Reshaping an antibody interface on a Knr4/Smi1-like protein

A surface that mixes greasy side chains with carboxylates and amides poses a chemical problem: a binder must cover the nonpolar parts while compensating the polar groups for any water it displaces. Here that surface is a patch of helix, strand and loop on a Knr4/Smi1-like domain-containing protein, and the binder is an antibody Fv. All structures and binding changes described are computed, and none is measured.

Target: MNKNKLINLINENKEPDDFTGGVDERQINLVQDTLNLKLPESYKWFLSNYGSGGLFGVDILGIAKSNIATVIIETESYRNLGINDNLVVIEDIDEYAYCLDTSKMASNECPVIAWDKQTGLDDYNTAENFYEFLYQRLQDAKEAWEEDF

Starting Fv: VH: DVQLQESGPSLVKPSQTLSLTCSVTGDSVTNFFWSWIRKFPGNRLEYMGYVRYDGSTGYNPSLKSRISITRDTSKNQYYLDLNSVTTEDTATYYCANTRRYYWGQGTLVTVSA VL: DIVLTQSPATLSVTPGNSVSLSCRASQSVYFYLHWYQQKSHESPRLLIKYIFLQESGIPSRFRGRGRGTRFRLSINSVETEDFGMYFCQQLYTPLLTFGGGTKLEIK

Here is the predicted structure of the unmutated complex.
């Protein structure tokens, strides 16, 4: 259900260069193997169809066809800062890093949490899966963007 | 506080099978890549192979059909079997997770008649 | 099969001086390159990951640079604790490979 709403929202609003472009299974495996963890199917769907990027100022980390992997670089940088090894950083914003919590994988999906940059707390679930996270994130950002224009 | 410990024979005769065990504490052998690496007397490092979290394996082509890497999830261990060894297999053997950067202390295995 | 060629094989240096170690890949490994240090009778120690990201606890005098097929590790003001072997390692492929190593020794 949330996947179809997300596809429609993206298709209705995307412009050239909003996303770096979908990648193949080999490149998705490169992310999983490099980070040494399994990714949820929803985020793999995003990589396969979009690579990295977003709408309305939302910028989702991922991997480009050039093998530049912002999701790897940012996750490894936050691992140096003490983030749990099972977290995957998918969006970096002012006070929080939004992360997939792969320690809570169930039925090939996992929650998205907000990692608090000041305290290091990682116990706040912001969504039950990546589809829900991205849909809510883009919808909220679209509303704010439209109010400014 | 992940720890890896190699165990097995320090001396193996040519043509025999070298069998080593890696015992893992603080993490599960089902979660990540688990690897075997060896250092030869001339300080050259060779990546031998891995078992992946989904149970799949990959092996260095130079070791081809001689190598097998397996795991036992109930004991939280993974294993190296290297068949038909020669004196050229004399090396220090490490178990490692090179993607989370955990290494065992290494075990010297000498292949000699 | 990706071959990493390190040079020089041995590098003699007086403590306090700076050095640069070279690693060349037979094909592009993009940014998937790490640097390790190994002292006698010790396991390899990760210094730099992904060309330039220092591992926690590594002194700032260790710096990495490069891209694609050519990479360098710099050590500013070498200290006596820095002597030992240095390896580059690629992780672009599931089967990792190591360079042949550079021995850093006192002049």
């Amino acid at each position: 259900m949330n996947k179809n709403k997300l596809i429609n929202l993206i298709n209705e609003n995307k412009e050239p260069d909003d996303f770096t472009g979908g990648v193949d299974e080999r490149q998705i495996n490169l992310v999983q193997d490099t980070l040494n963890l399994k990714l949820p199917e929803s985020y793999k769907w995003f990589l396969s169809n979009y690579g990295s990027g977003g709408l309305f100022g939302v910028d989702i980390l991922g991997i480009a066809k050039s093998n530049i992997a912002t999701v790897i670089i940012e996750t490894e940088s936050y691992r140096n800062l003490g983030i749990n090894d099972n977290l995957v950083v998918i969006e970096d914003i002012d006070e929080y890093a939004y992360c997939l919590d792969t320690s809570k994988m169930a039925s090939n999906e996992c929650p998205v949490i907000a990692w608090d940059k000041q305290t290091g707390l990682d116990d706040y679930n912001t969504a039950e899966n990546f589809y829900e996270f991205l849909y809510q994130r883009l919808q909220d950002a679209k509303e704010a963007w439209e109010e400014d224009f | 506080d992940v720890q890896l410990q190699e165990s097995g024979p320090s001396l193996v005769k040519p043509s025999q099978t070298l069998s080593l065990t890696c015992s893992v504490t603080g993490d599960s052998v089902t979660n990540f890549f688990w690897s075997w690496i060896r250092k030869f007397p001339g300080n050259r490092l060779e990546y031998m192979g891995y078992v992946r979290y989904d149970g799949s394996t990959g092996y260095n082509p130079s070791l081809k059909s001689r190598i097998s890497i397996t795991r036992d999830t109930s004991k939280n261990q993974y294993y190296l079997d290297l068949n038909s060894v020669t004196t050229e297999d004399t090396a220090t053997y490490y178990c490692a997770n090179t993607r989370r950067y955990y290494w065992g202390q290494g075990t010297l295995v000498t292949v000699s008649a | 099969d990706i071959v990493l060629t390190q040079s020089p094989a041995t590098l003699s240096v007086t403590p306090g001086n700076s050095v640069s170690l070279s690693c060349r890949a037979s094909q592009s490994v993009y940014f998937y390159l790490h640097w390790y240090q190994q002292k006698s009778h010790e396991s390899p120690r990760l210094l730099i990951k992904y060309i330039f990201l220092q591992e926690s606890g590594i002194p700032s005098r260790f710096r990495g640079r490069g891209r694609g097929t050519r990479f360098r590790l710099s050590i500013n003001s070498v200290e006596t604790e820095d002597f030992g072997m240095y390896f580059c390692q690629q992780l672009y492929t599931p089967l990792l490979t190591f360079g042949g190593g550079t021995k850093l020794e006192i002049k």

Numbering runs sequentially along each chain. Heavy and light chain residues carry H: and L:, and target residues have no prefix. Each mutant is made from the running best and compared with it, beginning with the starting Fv.

With L:Y50R, in CDR-L2, computed binding drops sharply. The tyrosine lies against T34, I72 and E76 and hydrogen-bonds to E76, whereas the arginine mutant cannot be placed reliably. A positive charge might seem to suit E76, but it probably cannot replace a ring on this partly nonpolar surface.

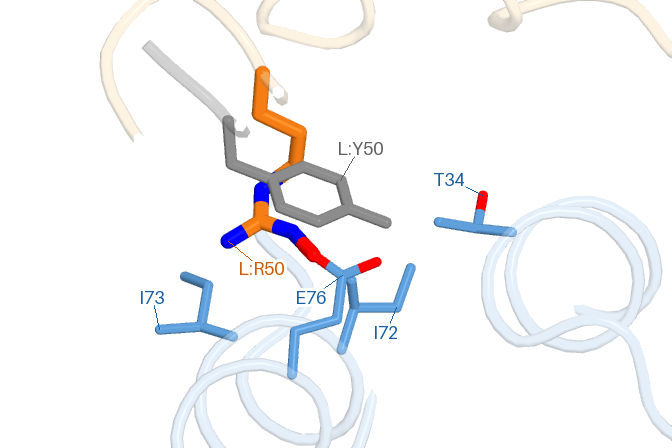
L:Y50R near T34, I72, I73 and E76, with the old side chain gray, the new one orange and target residues blue. In every panel, a dashed line is a polar contact in that particular model; only those that persist from model to model count as bonds in the text.

L:Y30L, in CDR-L1, leaves predicted affinity about level. Leucine rests on N67 as tyrosine does, suggesting that this contact needs neither ring nor hydroxyl. The running best stays.

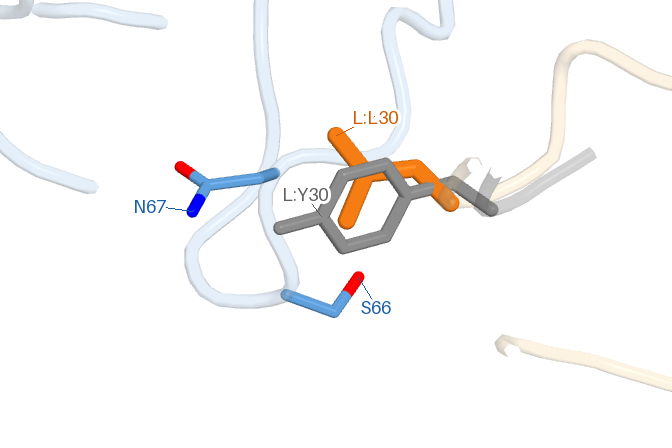
L:Y30L beside S66 and N67.

The CDR-L2 swap L:L53D underperforms in silico. Leucine leans on E76, but aspartate finds no lasting partner, and hydrogen bonds from L:Q54 to N80 and L:Y92 to R26 disappear. A short carboxylate probably covers less surface and is repelled by the glutamate.

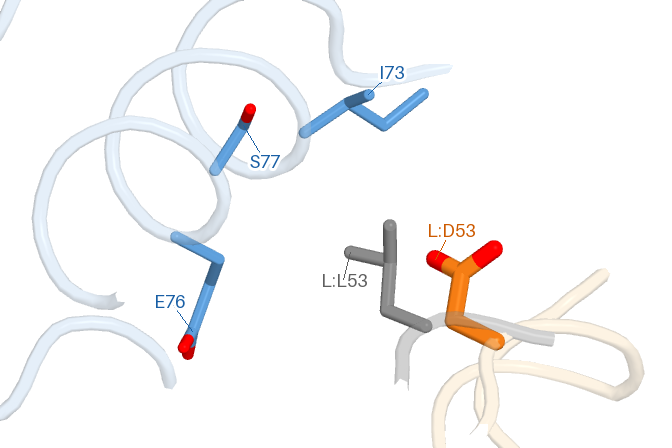
L:L53D with I73, E76 and S77.

For L:Y30G+L:Y92F+L:P94F, the modelled interaction gets much weaker. Originally L:Y30 touches N67, while in CDR-L3 L:Y92 hydrogen-bonds to R26 and N67 and packs against L30, and L:P94 grazes D33. The mutant has no trustworthy bound structure. Lost packing, a missing hydroxyl or altered loop shape could each contribute.

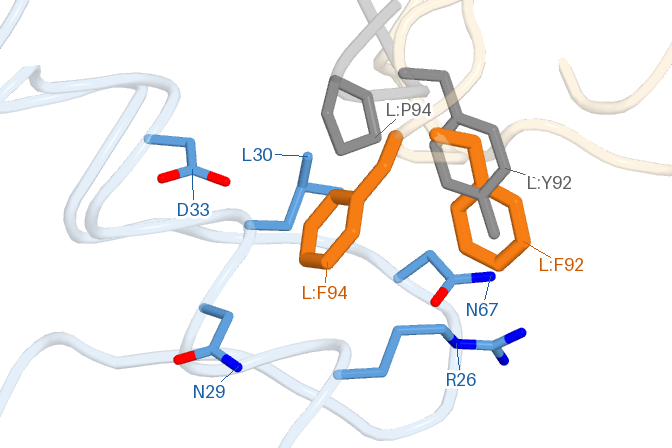
L:Y92F and L:P94F with R26, N29, L30, D33 and N67.

H:F33M+H:R52G+L:F31Y is expected to be a weaker binder. The swaps alter a CDR-H1 ring on D33, a CDR-H2 salt bridge to D33, and a CDR-L1 ring on A69, I72 and I73. The new arrangement is uncertain, and no single swap can be blamed.

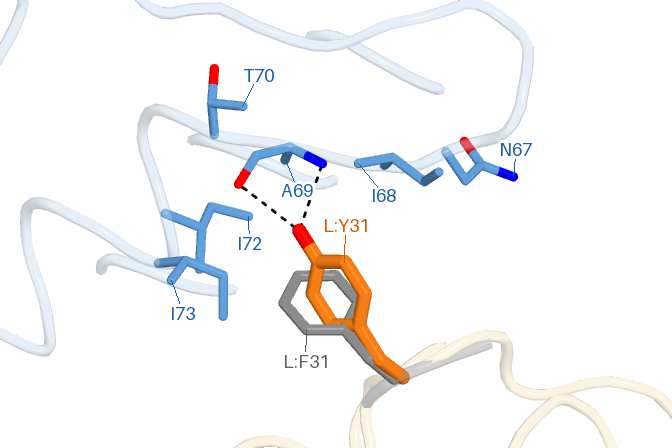
L:F31Y among N67, I68, A69, T70, I72 and I73.

H:Y102F, in CDR-H3, makes little difference to computed binding and is not kept. Tyrosine only brushes D85, and phenylalanine makes no consistent contact. H:R100 trades its D85 salt bridge for a hydrogen bond to N86, and L:Y92 loses its bond to R26, so this edge seems to tolerate rearrangement.

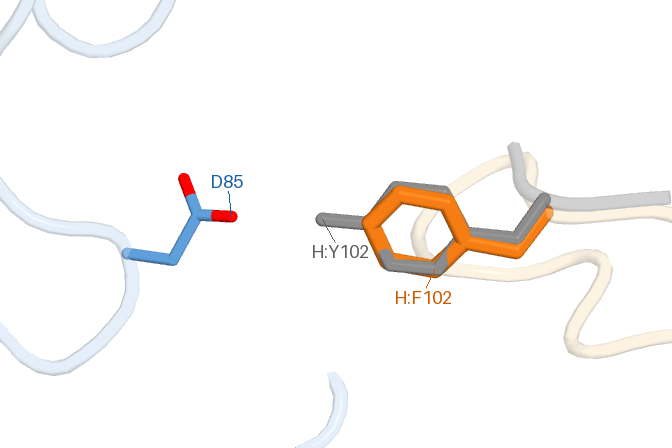
H:Y102F near D85.

Predicted affinity decreases steeply with L:Y32E. This CDR-L1 tyrosine covers L30 and I72 and hydrogen-bonds to the N67 backbone. With glutamate, no dependable binding geometry emerges, plausibly because a charge is costly to bury against these hydrocarbon side chains.

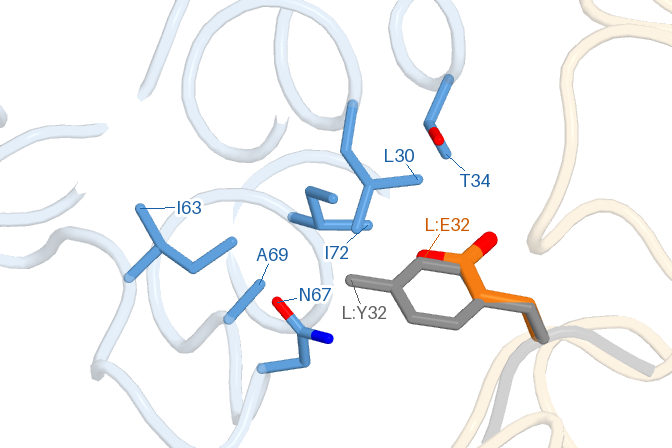
L:Y32E with L30, T34, I63, N67, A69 and I72.

H:Y53L, in CDR-H2, outperforms the running best in silico. Tyrosine scarcely reaches Q32, whereas leucine settles against L37. A marginal contact becomes a nonpolar pairing, which likely explains the gain. This mutant becomes the running best.

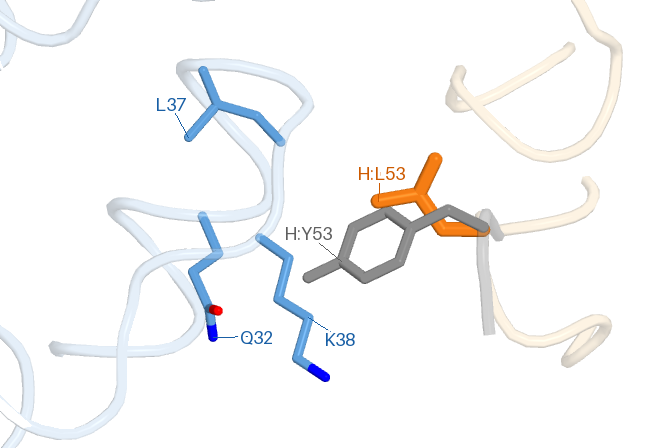
H:Y53L near Q32, L37 and K38.

With L:Y50F, the modelled interaction gets stronger, and the swap is carried forward. The ring still covers T34, I72, I73 and E76 but gives up its hydrogen bond to E76. L:K49 gains a bond to the E76 backbone and L:F31 reaches I68, while H:Y102 loses a bond to D85. The ring appears to matter more than the hydroxyl, whose bond may not repay the cost of shedding water.

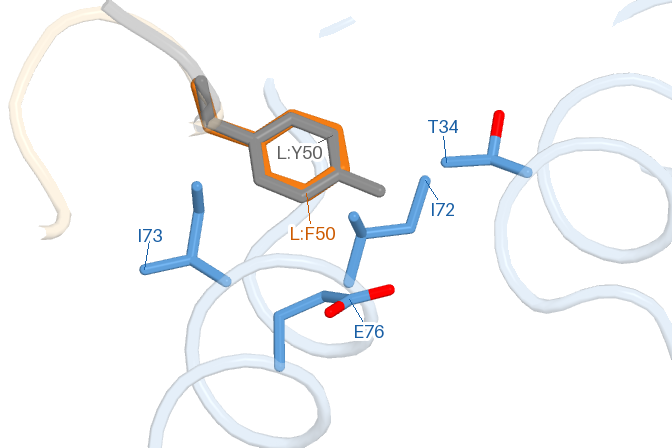
L:Y50F against T34, I72, I73 and E76.

Computed binding goes far down with L:F50W. Tryptophan retains T34, I72 and E76 but loses I73, and L:K49 loses its packing and backbone bond to E76. The larger ring probably crowds its neighbor, so being aromatic is not enough here.

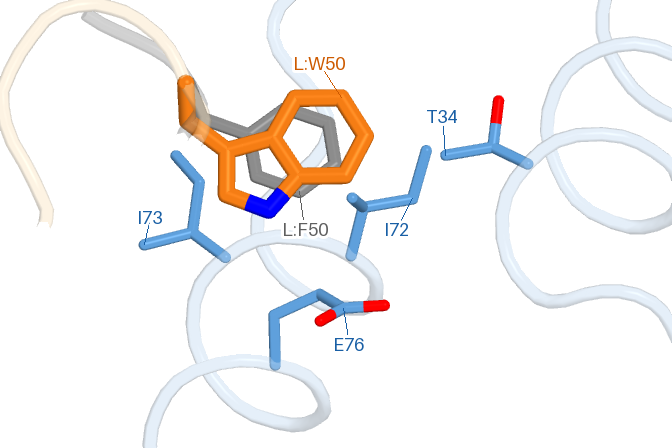
L:F50W with T34, I72, I73 and E76.

The framework swap L:K49H is expected to be a much weaker binder. Lysine packs on E76, forms a salt bridge with it, and hydrogen-bonds to its backbone and to N80. Histidine still bonds to both residues but lacks the salt bridge and backbone bond, while L:F31 slips off I68 and L:F50 off I73. Lysine's reach and charge both seem valuable.

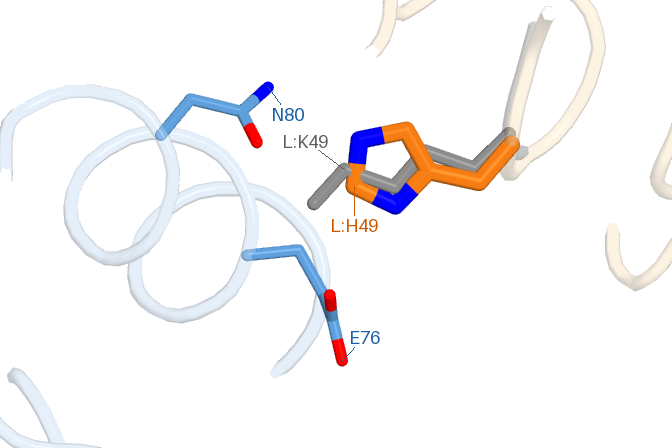
L:K49H beside E76 and N80.

For H:R52Y+L:S28D+L:Y30I, predicted affinity increases, giving a new running best. H:Y52 replaces the salt bridge to D33 with a hydrogen bond and packing. L:I30 touches N67 and I68, where tyrosine touches S66 and N67. CDR-L1 position L:28 has no steady contact either way, and H:F33, H:R99 and H:R100 each lose an interaction with N36. Better packing may outweigh these losses, but the credit belongs to the trio.

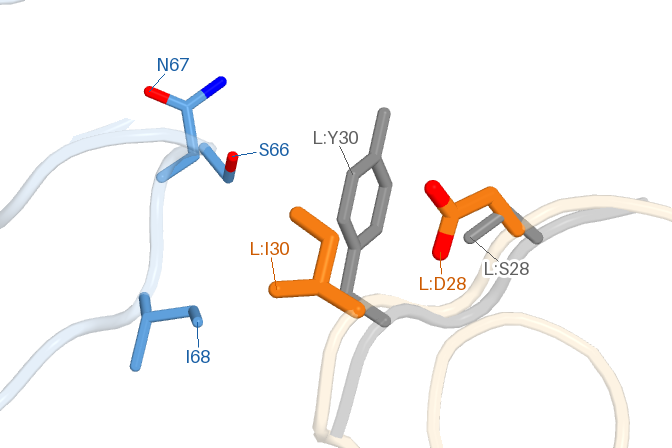
L:Y30I and L:S28D with S66, N67 and I68.

L:I51V, in CDR-L2, performs about the same in silico and is set aside. Neither side chain engages the target consistently, so removing one carbon has little to disturb. H:R100 comes near the like-charged R79 without evident cost.

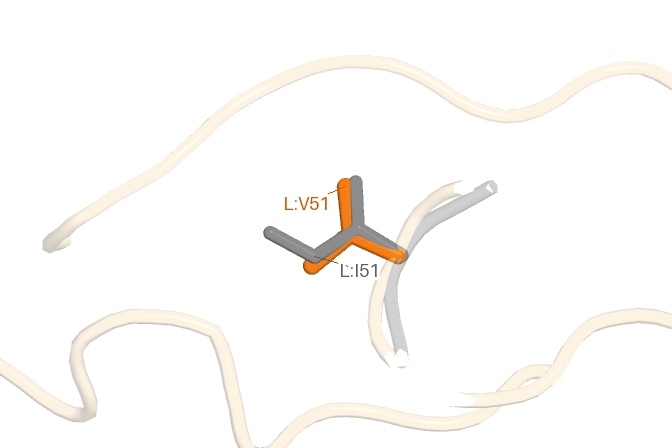
L:I51V, with no target residue close enough to be drawn.

The modelled interaction is essentially unchanged by L:I30V. Valine keeps I68 but lets go of N67, while H:R100 regains a bond to the N36 backbone and approaches R79. The position again looks permissive, and isoleucine stays.

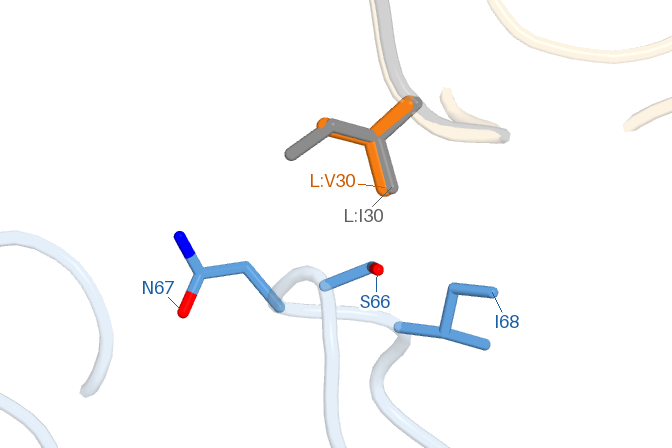
L:I30V near S66, N67 and I68.

With L:F31H, computed binding goes down. Phenylalanine spans I68, A69, I72 and I73. Histidine loses I72 but hydrogen-bonds to the A69 backbone. Elsewhere, L:Y32 and L:Y92 gain bonds to N67, L:F50 touches I73, and L:Y92 stops packing on R26. The extra bonds apparently cannot compensate for a more polar ring on this greasy patch.

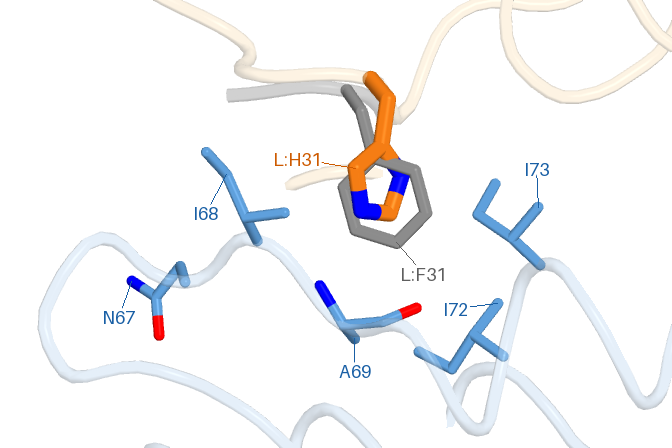
L:F31H among N67, I68, A69, I72 and I73.

The best design overall carries H:R52Y+H:Y53L+L:S28D+L:Y30I+L:Y50F. It is expected to be a far stronger binder than the starting Fv, and its interface is modelled with confidence.

Final Fv: VH: DVQLQESGPSLVKPSQTLSLTCSVTGDSVTNFFWSWIRKFPGNRLEYMGYVYLDGSTGYNPSLKSRISITRDTSKNQYYLDLNSVTTEDTATYYCANTRRYYWGQGTLVTVSA VL: DIVLTQSPATLSVTPGNSVSLSCRASQDVIFYLHWYQQKSHESPRLLIKFIFLQESGIPSRFRGRGRGTRFRLSINSVETEDFGMYFCQQLYTPLLTFGGGTKLEIK

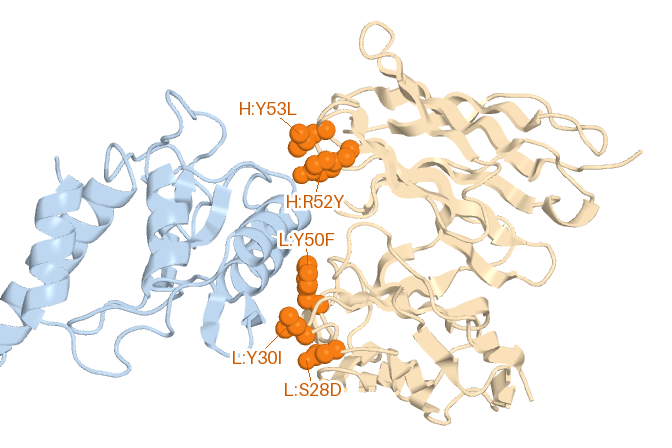
The whole final complex, with the target pale blue, the binder pale orange and side chains that differ from the start as orange spheres.

The predictions favor aromatic cover over the target's L30, T34, I68, A69, I72 and I73: phenylalanine at L:31 and L:50 and tyrosine at L:32, flanked by L:F52 and L:Y92. Around E76 and N80, they favor lysine at L:49 and a nonpolar side chain at L:53. On the heavy chain, H:F32, H:F33 and H:Y52 surround D33, and H:R100 pairs with D85. Leucine is preferred to tyrosine at H:53, although its L37 contact does not persist in the final model. L:30, L:51 and H:102 tolerate the modest swaps tried. The predictions argue against charge in place of the rings at L:32 and L:50, extra bulk at L:50, histidine at L:31 or L:49, and an acid facing E76.